An antibody Fv against ATP synthase subunit delta

The surface covered by this antibody fragment is largely helical, with a nonpolar patch bordered by acidic side chains on one side and basic ones on another. It belongs to F0F1 ATP synthase subunit delta from Mycoplasmopsis cynos. Every structure and binding effect described here is a computational prediction, not a measurement.

Target sequence, possibly a single domain: MYQKSHASAYAVAIFDIVQEEKEDKFKKLQNEFELLKEIIDSNPEFIDYLKNDSISETTRLETIDLAFKDFDWIITNTLKVVTIRKAITYLKKIIIEYLKLSNRHLKVRYIQVVSRLSIIRKATWRYKIKITKNHT

Starting antibody: VH: EVQLVESGGGLVQPGGSLRLSCAASGFTFSKYTMHWVRQAPGKGLEWVSAISTKGRRTYYADSVKGRFTISRDNSKNTLYLQMNSLRAEDTAVYYCARTKDSLNILLDILAVWGQGTLVTVSS VL: DIQMTQSPSSLSASVGDRVTITCQASQDIINFLNWYQQKPGKAPKLLIYDASNLETGVPSRFSGSGSGTDFTFTISSLQPEDIATYYCQQVIDKPLTFGQGTKVEIK

Here is the predicted structure of the unmutated complex.
């Protein structure tokens, strides 16, 4: 059994999508979600805009495409889904929860690489000693 | 208009195979996650399988895992379910369904349904 | 797997009655629960998503509420065209399990 919040459920779903992408995309999306969080913090009127049901859904989705055209599709897709599903109030927390998952993943990946390099360095050192001994 | 039309159902003996098709129209098929849901005669709905927009990720109920294969051809706007090693308990109407969200595979909401195709597995 | 239990399995009510169906999840699904209507011989139709959001074009007499493990579906004033079986479905985790259904009939 696991404990999930609204935001963590969305974050897990986004993270699952990202896990099917190339590994280098994790860092790109981490940077873009961090930037998105700062944009939201600096522009609360944009959140109010996306929540406004008096503006057509189509118009609000087009605004997302225009405002974030230089962002990865996963960023614009996240904004559109939370808009369609009336979950904009959770957006900041969704981003925070996603970044926790992404950061944990990147930290584990780094530890695995360092461990493999240590094995390679040990093997290389043994080979270099063998070569040096033979040249003596 | 948005439509999903299943075909390929029929009568088959236990151990046999069938391939179901779901023809999609009226929307950009490649933007949506697709699902198969079945309903045995007089019984409730049972989720069977799902496939991501590009077909890279597939999901199966345990009852069909290893026997059924979901696939899609986005150039033909068609979803498939290959059913092998069929059993009597696979007898059902099979529905294809499309998710609500055109741009995401999140927390799936089955918004559009076909009318179903009957599969009967009997000696 | 998350088990979904609907109650009652069937009910009979008069036109104009308030009808209530409950759905209980075996574990916390937050609000990620959808409600479907299936009329005899027809495909299911989405009525409510994320526990309480009414799908476009669905009459306002239909509503949903709840979170966590306990959910309620309500028809505020039953109409003859509401004869159907109603299903809940959790979508927080695969497999995306349905409740067993509730058959609604007119007296």
């Amino acid at each position: 059994m696991y404990q999930k919040s609204h935001a963590s459920a969305y974050a897990v779903a986004i993270f699952d999508i990202v896990q099917e992408e190339k590994e280098d995309k994790f860092k790109k999306l981490q940077n873009e979600f961090e930037l998105l969080k700062e944009i939201i913090d600096s522009n609360p009127e944009f959140i109010d805009y996306l929540k406004n049901d008096s503006i057509s859904e189509t118009t609000r989705l087009e605004t997302i495409d225009l405002a974030f055209k230089d962002f990865d599709w996963i960023i614009t897709n996240t904004l559109k889904v939370v808009t369609i599903r009336k979950a904009i109030t959770y957006l900041k927390k969704i981003i925070i929860e996603y970044l926790k998952l992404s950061n944990r993943h990147l930290k584990v990946r780094y530890i695995q690489v360092v461990s493999r390099l240590s094995i390679i360095r040990k093997a290389t050192w043994r080979y270099k000693i063998k070569i040096t001994k033979n040249h003596t | 208009e948005v439509q999903l039309v299943e075909s390929g159902g029929g009568l088959v003996q236990p151990g046999g195979s069938l391939r179901l098709s779901c023809a999609a129209s009226g929307f950009t098929f490649s933007k949506y996650t697709m699902h198969w849901v079945r309903q045995a005669p007089g019984k409730g709905l049972e989720w069977v399988s799902a496939i991501s927009t590009k077909g890279r990720r597939t999901y199966y109920a345990d009852s069909v895992k290893g026997r059924f294969t979901i696939s899609r051809d986005n150039s033909k706007n068609t979803l498939y379910l290959q059913m092998n090693s069929l059993r009597a308990e696979d007898t059902a109407v099979y529905y294809c369904a499309r998710t609500k969200d055109s741009l995401n595979i999140l927390l799936d909401i089955l918004a559009v349904w076909g009318q179903g195709t009957l599969v009967t597995v009997s000696s | 797997d998350i088990q979904m239990t609907q109650s009652p399995s069937s009910l009979s009510a008069s036109v104009g009655d308030r009808v209530t169906i409950t759905c209980q999840a075996s574990q916390d699904i937050i609000n990620f629960l959808n409600w479907y209507q299936q009329k005899p011989g027809k495909a299911p139709k989405l009525l409510i998503y994320d526990a309480s959001n009414l799908e476009t074009g669905v009459p306002s007499r239909f509503s949903g509420s709840g979170s966590g493990t306990d959910f309620t579906f309500t028809i505020s004033s039953l109409q003859p065209e509401d004869i159907a079986t109603y299903y809940c479905q959790q979508v927080i985790d695969k497999p995306l399990t349905f409740g067993q259904g509730t058959k609604v009939e007119i007296k």

Heavy- and light-chain residues carry the prefixes H: and L:, target residues carry none, and numbering is sequential along each chain. At the outset, H:L107 and L:F32 rest against A9 and Y10, H:R57 forms a salt bridge with D16, and H:D101 and L:D50 pair with R85. Each design is made from and compared with the best so far, called the reference.

For H:R57H with H:L103E, the predicted binding verdict is strongly unfavorable. In CDR-H2, histidine still touches E20 but gives up the salt bridge to D16. In CDR-H3, glutamate loses the leucine's packing against N77 and K80, and H:L107 also loses part of its hold. Either mutation could be responsible.

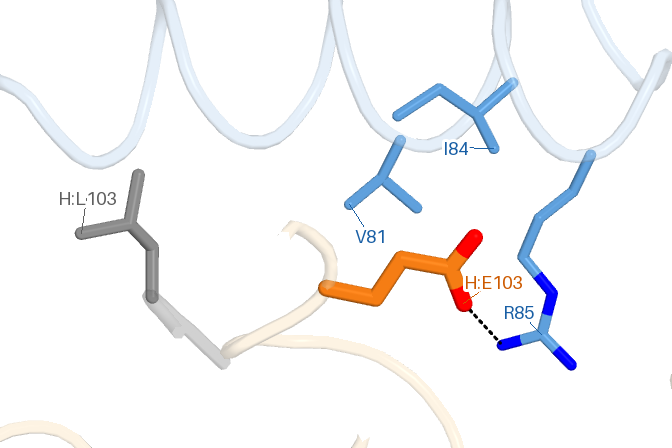
H:L103E near V81, I84 and R85, with the old binder laid onto the new pose; the old side chain is gray, the new one orange and the target's residues blue. Here and below, any dashes link polar atoms that lie close in one sampled model; the discussion ignores those that don't recur across predictions.

H:S52H, H:K54R and H:L107I improve predicted affinity. Two previously unengaged CDR-H2 positions now reach the acidic border: H:H52 lies against D16, I17 and E20 and hydrogen-bonds to E20, while H:R54 forms a salt bridge with E21. These gains plausibly outweigh the loss of steady contact at H:107. This design becomes the reference.

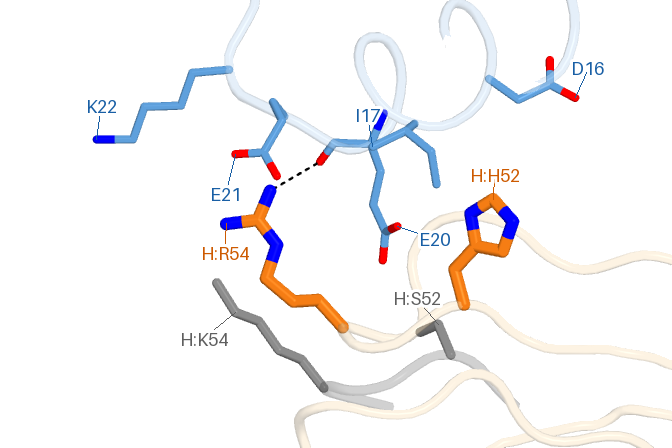
H:K54R and H:S52H beside D16, I17, E20 and E21.

Following H:I105L, H:L106E and H:D108Y in CDR-H3, modelled binding is greatly impaired. H:L105 finds I14 and I17, but H:106 no longer rests on Y10 and H:108 loses its salt bridge to R85. The new nonpolar contacts apparently cannot compensate.

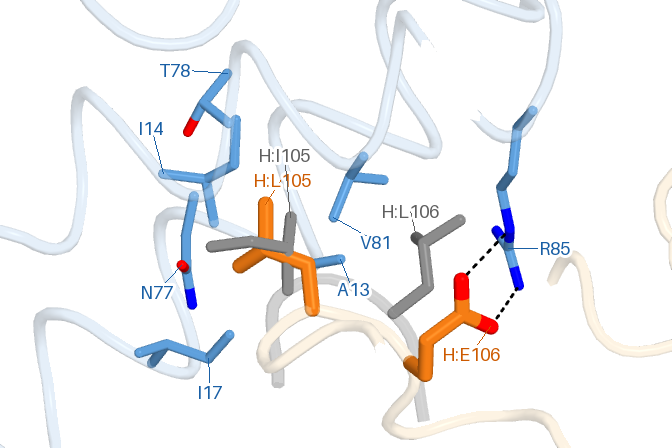
H:I105L and H:L106E with I14, I17, N77 and V81.

For H:T53R, H:D101F and L:I30L, the computed verdict is favorable, and all three are carried forward. H:R53 adds a salt bridge to E21. H:F101 covers V81, I84 and R85, a largely nonpolar surface on which the reference's aspartate has no steady hold. L:L30, in CDR-L1, keeps the contacts with S5 and H6. The pose also shifts, and no single mutation can take the credit.

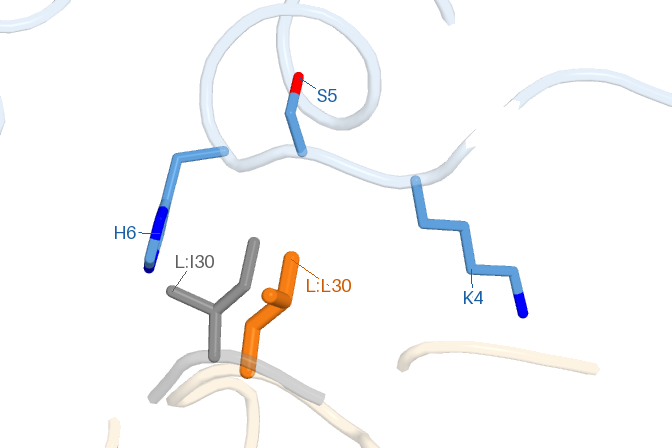
L:I30L beside K4, S5 and H6.

H:I109L with L:I92V brings a decline in predicted affinity. Either residue at H:109 only grazes R85, whereas the shorter valine in CDR-L3 loses contact with K4, which may explain the cost.

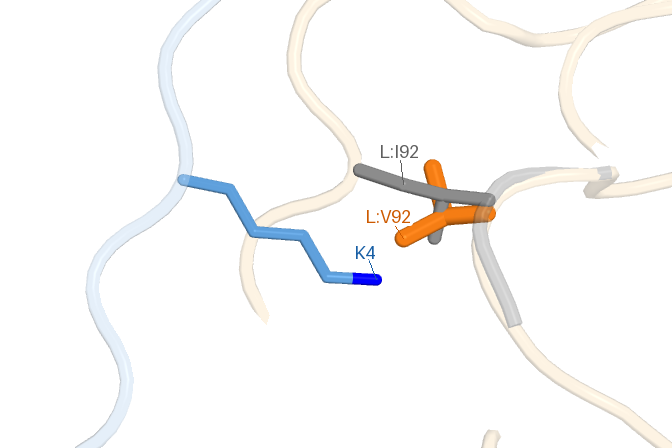
L:I92V near K4.

After H:R56Y, H:F101H and L:D50E, expected binding is much weaker, and the complex cannot be modelled reliably. In the reference, H:R56 hydrogen-bonds to the E20 backbone, H:F101 supplies nonpolar packing and L:D50, in CDR-L2, pairs with R85. All three interactions are put at risk together.

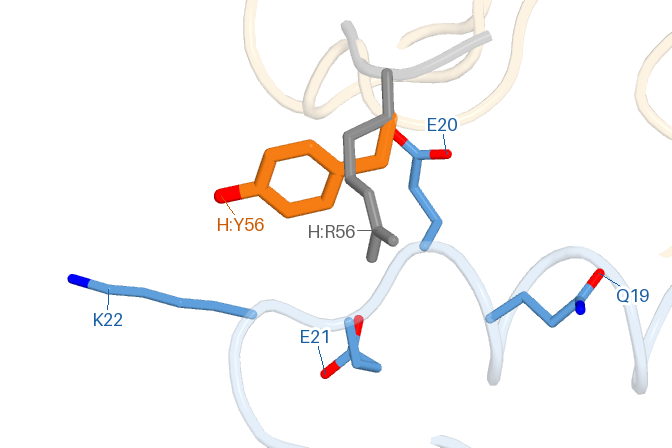
H:R56Y with Q19, E20, E21 and K22.

For H:S102R with H:N104G, the predicted verdict is favorable, making this the reference. Arginine keeps the serine's contact with W73 and its backbone hydrogen bond to N77. Glycine gives up the asparagine's contacts with A13 and D16 and merely brushes I17. These contacts do not explain the gain, although glycine may let CDR-H3 settle differently.

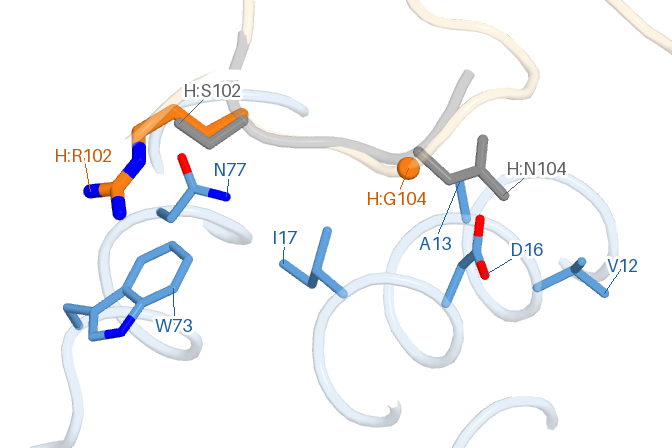
H:S102R and H:N104G among A13, D16, I17, W73 and N77.

H:I107V, L:D50G and L:D93G cause a steep decline in computed affinity and leave no dependable pose. In the current reference, H:I107 sits against A9, Y10 and A13 and makes a backbone hydrogen bond to R85. Shortening it and removing the L:D50 salt bridge are likelier causes than the change at L:93, which has no steady contact to lose.

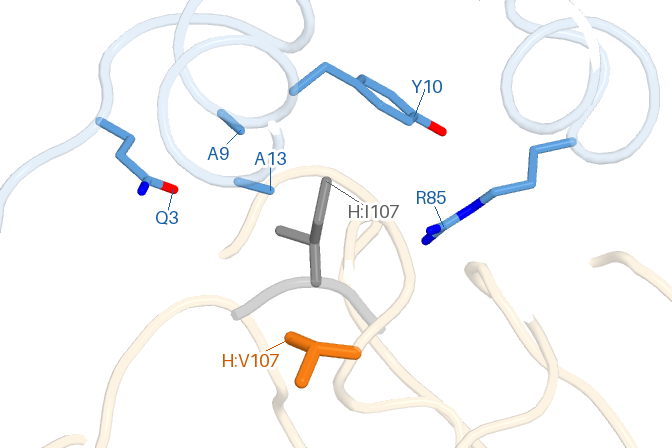
H:I107V laid onto the reference pose, near A9, Y10, A13 and R85.

Following H:Y59L and H:D108E, predicted binding is essentially unchanged, and the reference stands. The old side chains only skim D16 and R85, respectively, and the new ones make no lasting contact, so both positions appear peripheral here.

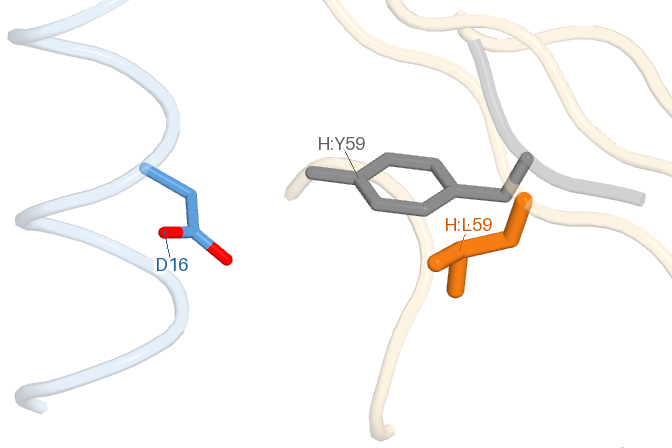
H:Y59L near D16.

For H:I107V, L:F32Q and L:D50N, the computed verdict is strongly unfavorable, and the antibody's placement is uncertain. Glutamine replaces a ring that covers H6, A9 and Y10, valine shortens its neighbor on that patch, and asparagine removes the charge facing R85. Both packing and charge pairing probably suffer.

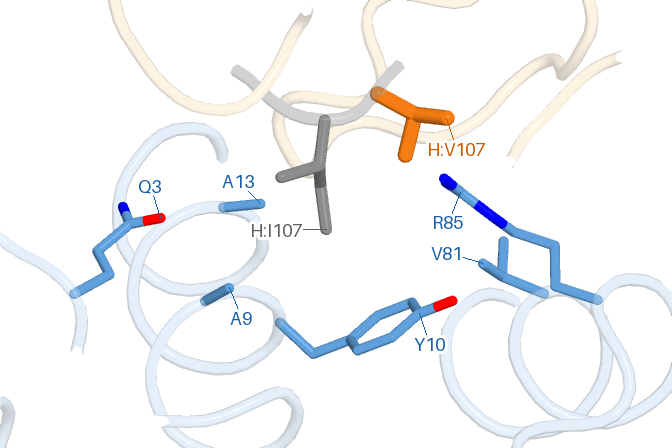
H:I107V overlaid on the reference pose, with A9, Y10, A13, V81 and R85.

H:R102G, H:G104Q and H:I109G lower predicted affinity. H:102 loses its contacts with W73 and N77, and H:109 its faint touch on R85, although H:Q104 gains packing against A13 and I17. The newly placed glycines may also loosen the loop.

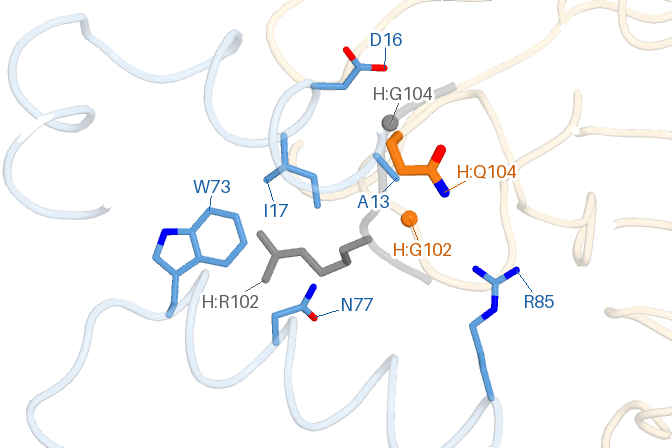
H:G104Q and H:R102G with A13, I17, W73 and N77.

After H:R56W, L:N53T and L:I92L, modelled binding is severely impaired, with no trustworthy pose. The two light-chain positions make little or no contact in the reference. Suspicion therefore falls on H:56, where arginine hydrogen-bonds to the backbone of Q19 and E20 in a way that a rigid indole is unlikely to copy.

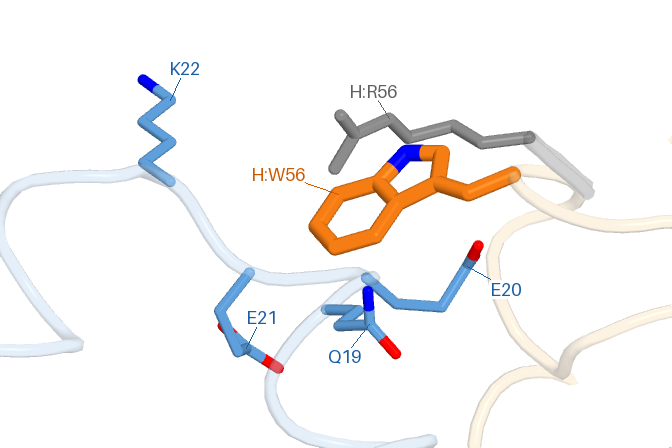
H:R56W laid onto the reference pose, beside Q19, E20, E21 and K22.

For H:R56Y, H:F101Q and L:N53D, the predicted verdict is strongly unfavorable, and again no reliable complex emerges. Besides removing the same arginine, this design offers a polar amide to V81 and I84 in place of a phenyl ring. Any benefit from a new acid near R85 and K86 seems insufficient.

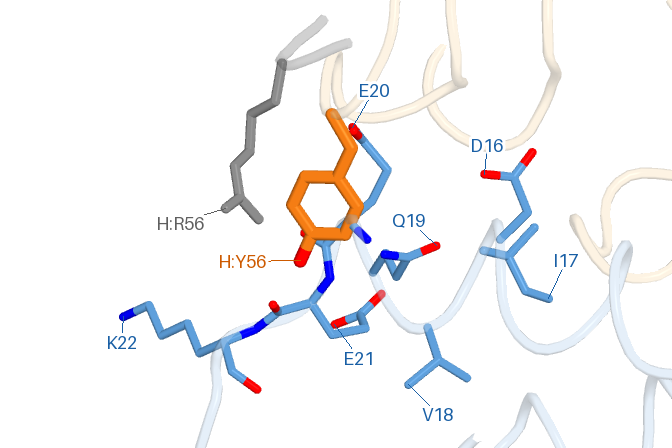
H:R56Y overlaid on the reference pose, along target residues D16 to K22.

H:R57Y, H:I105H and H:I107Q sharply reduce expected affinity. Tyrosine hydrogen-bonds to Q19 but cannot keep the arginine's salt bridges with D16 and E20. H:Q107 loses the isoleucine's seat on A9, Y10 and A13. H:H105 gains contact with A13 and I17, apparently too little to offset these losses.

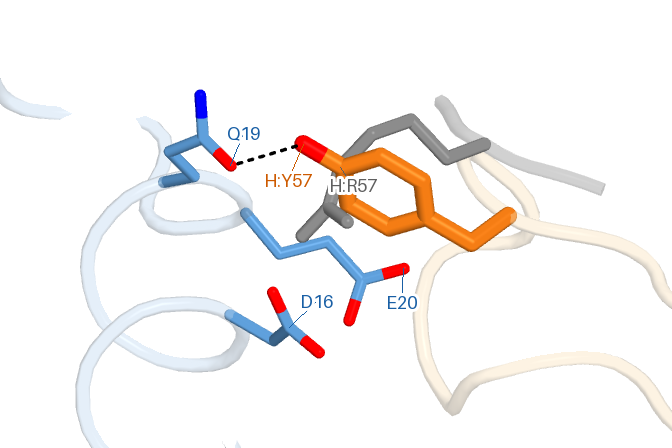
H:R57Y beside D16, Q19 and E20.

Following H:R57Y, H:Y59Q and L:F32S, computed binding is far weaker and the pose is unresolved. Since H:59 tolerates leucine, the likelier causes are the missing charge at H:57 and the exchange of the L:F32 ring for a small polar side chain.

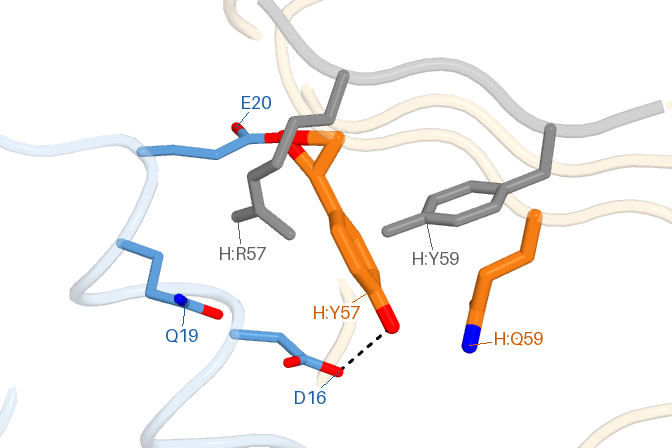
H:R57Y and H:Y59Q with D16, Q19 and E20.

For H:F101L with L:N31L, the predicted verdict is strongly unfavorable. H:L101 touches the same residues as phenylalanine, though with a smaller side chain. L:L31 rests against H6 but cannot keep the asparagine's hydrogen bond, and H:H52 and H:R57 also lose hydrogen bonds to D16. Touching the same neighbors seems not to be enough.

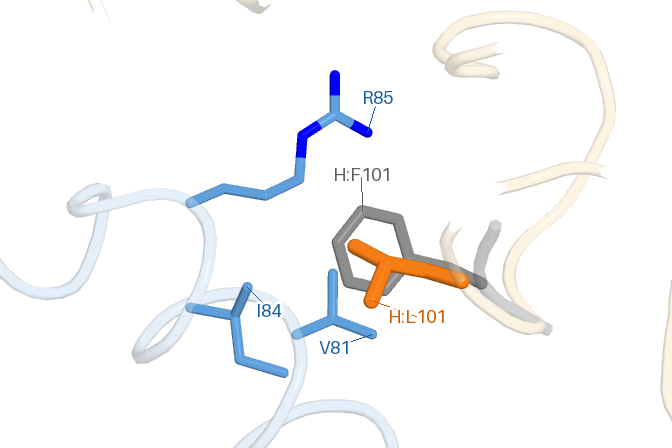
H:F101L against V81, I84 and R85.

H:R102Y, L:L30F and the framework mutation L:Y49F leave predicted affinity about level with the reference, which is retained. H:Y102 preserves the W73 contact and the backbone bond to N77, L:F30 still lies on S5 and H6, and L:49 stays at the fringe of I84 and R85.

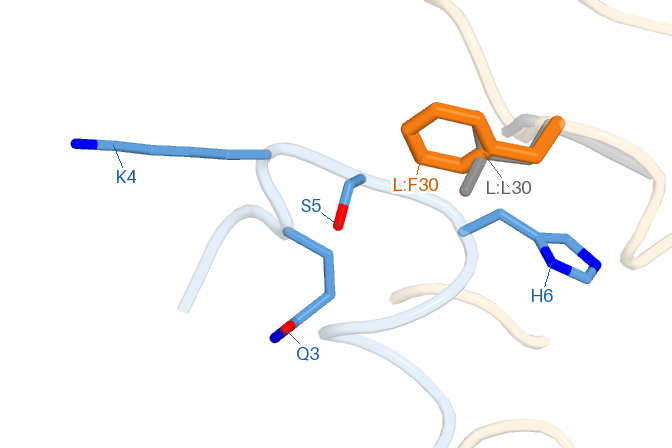
L:L30F beside Q3, K4, S5 and H6.

The best design overall is the one that introduces H:S102R and H:N104G, inheriting H:S52H, H:T53R, H:K54R, H:D101F, H:L107I and L:I30L. It is predicted to bind far better than the starting antibody, and its interface is modelled with confidence.

Its sequence: VH: EVQLVESGGGLVQPGGSLRLSCAASGFTFSKYTMHWVRQAPGKGLEWVSAIHRRGRRTYYADSVKGRFTISRDNSKNTLYLQMNSLRAEDTAVYYCARTKFRLGILIDILAVWGQGTLVTVSS VL: DIQMTQSPSSLSASVGDRVTITCQASQDILNFLNWYQQKPGKAPKLLIYDASNLETGVPSRFSGSGSGTDFTFTISSLQPEDIATYYCQQVIDKPLTFGQGTKVEIK

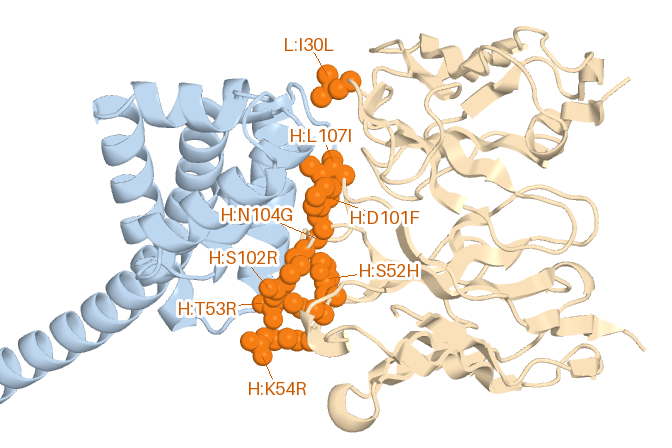
The whole final complex, with the target pale blue, the binder pale orange and the side chains that differ from the start as orange spheres.

On this target, the predictions favor a positively charged, hydrogen-bonding CDR-H2 facing D16, Q19, E20 and E21, with histidine at H:52 and arginines at H:53, H:54, H:56 and H:57. Across the nonpolar patch they favor substantial hydrophobic side chains: H:F101 on V81 and I84, H:L103 on A13 and V81, and H:I107 and L:F32 on A9 and Y10. L:D50 pairing with R85 and L:N31 bonding to H6 complete the arrangement. Glycine appears to suit H:104, while H:102 accepts arginine or tyrosine and L:30 leucine or phenylalanine.

The predictions disfavor designs that put aromatic residues at H:56 or H:57, shrink the central hydrophobic side chains or make them polar, or replace L:D50. Because every design combines mutations, these preferences are firmer as a pattern than at any single position.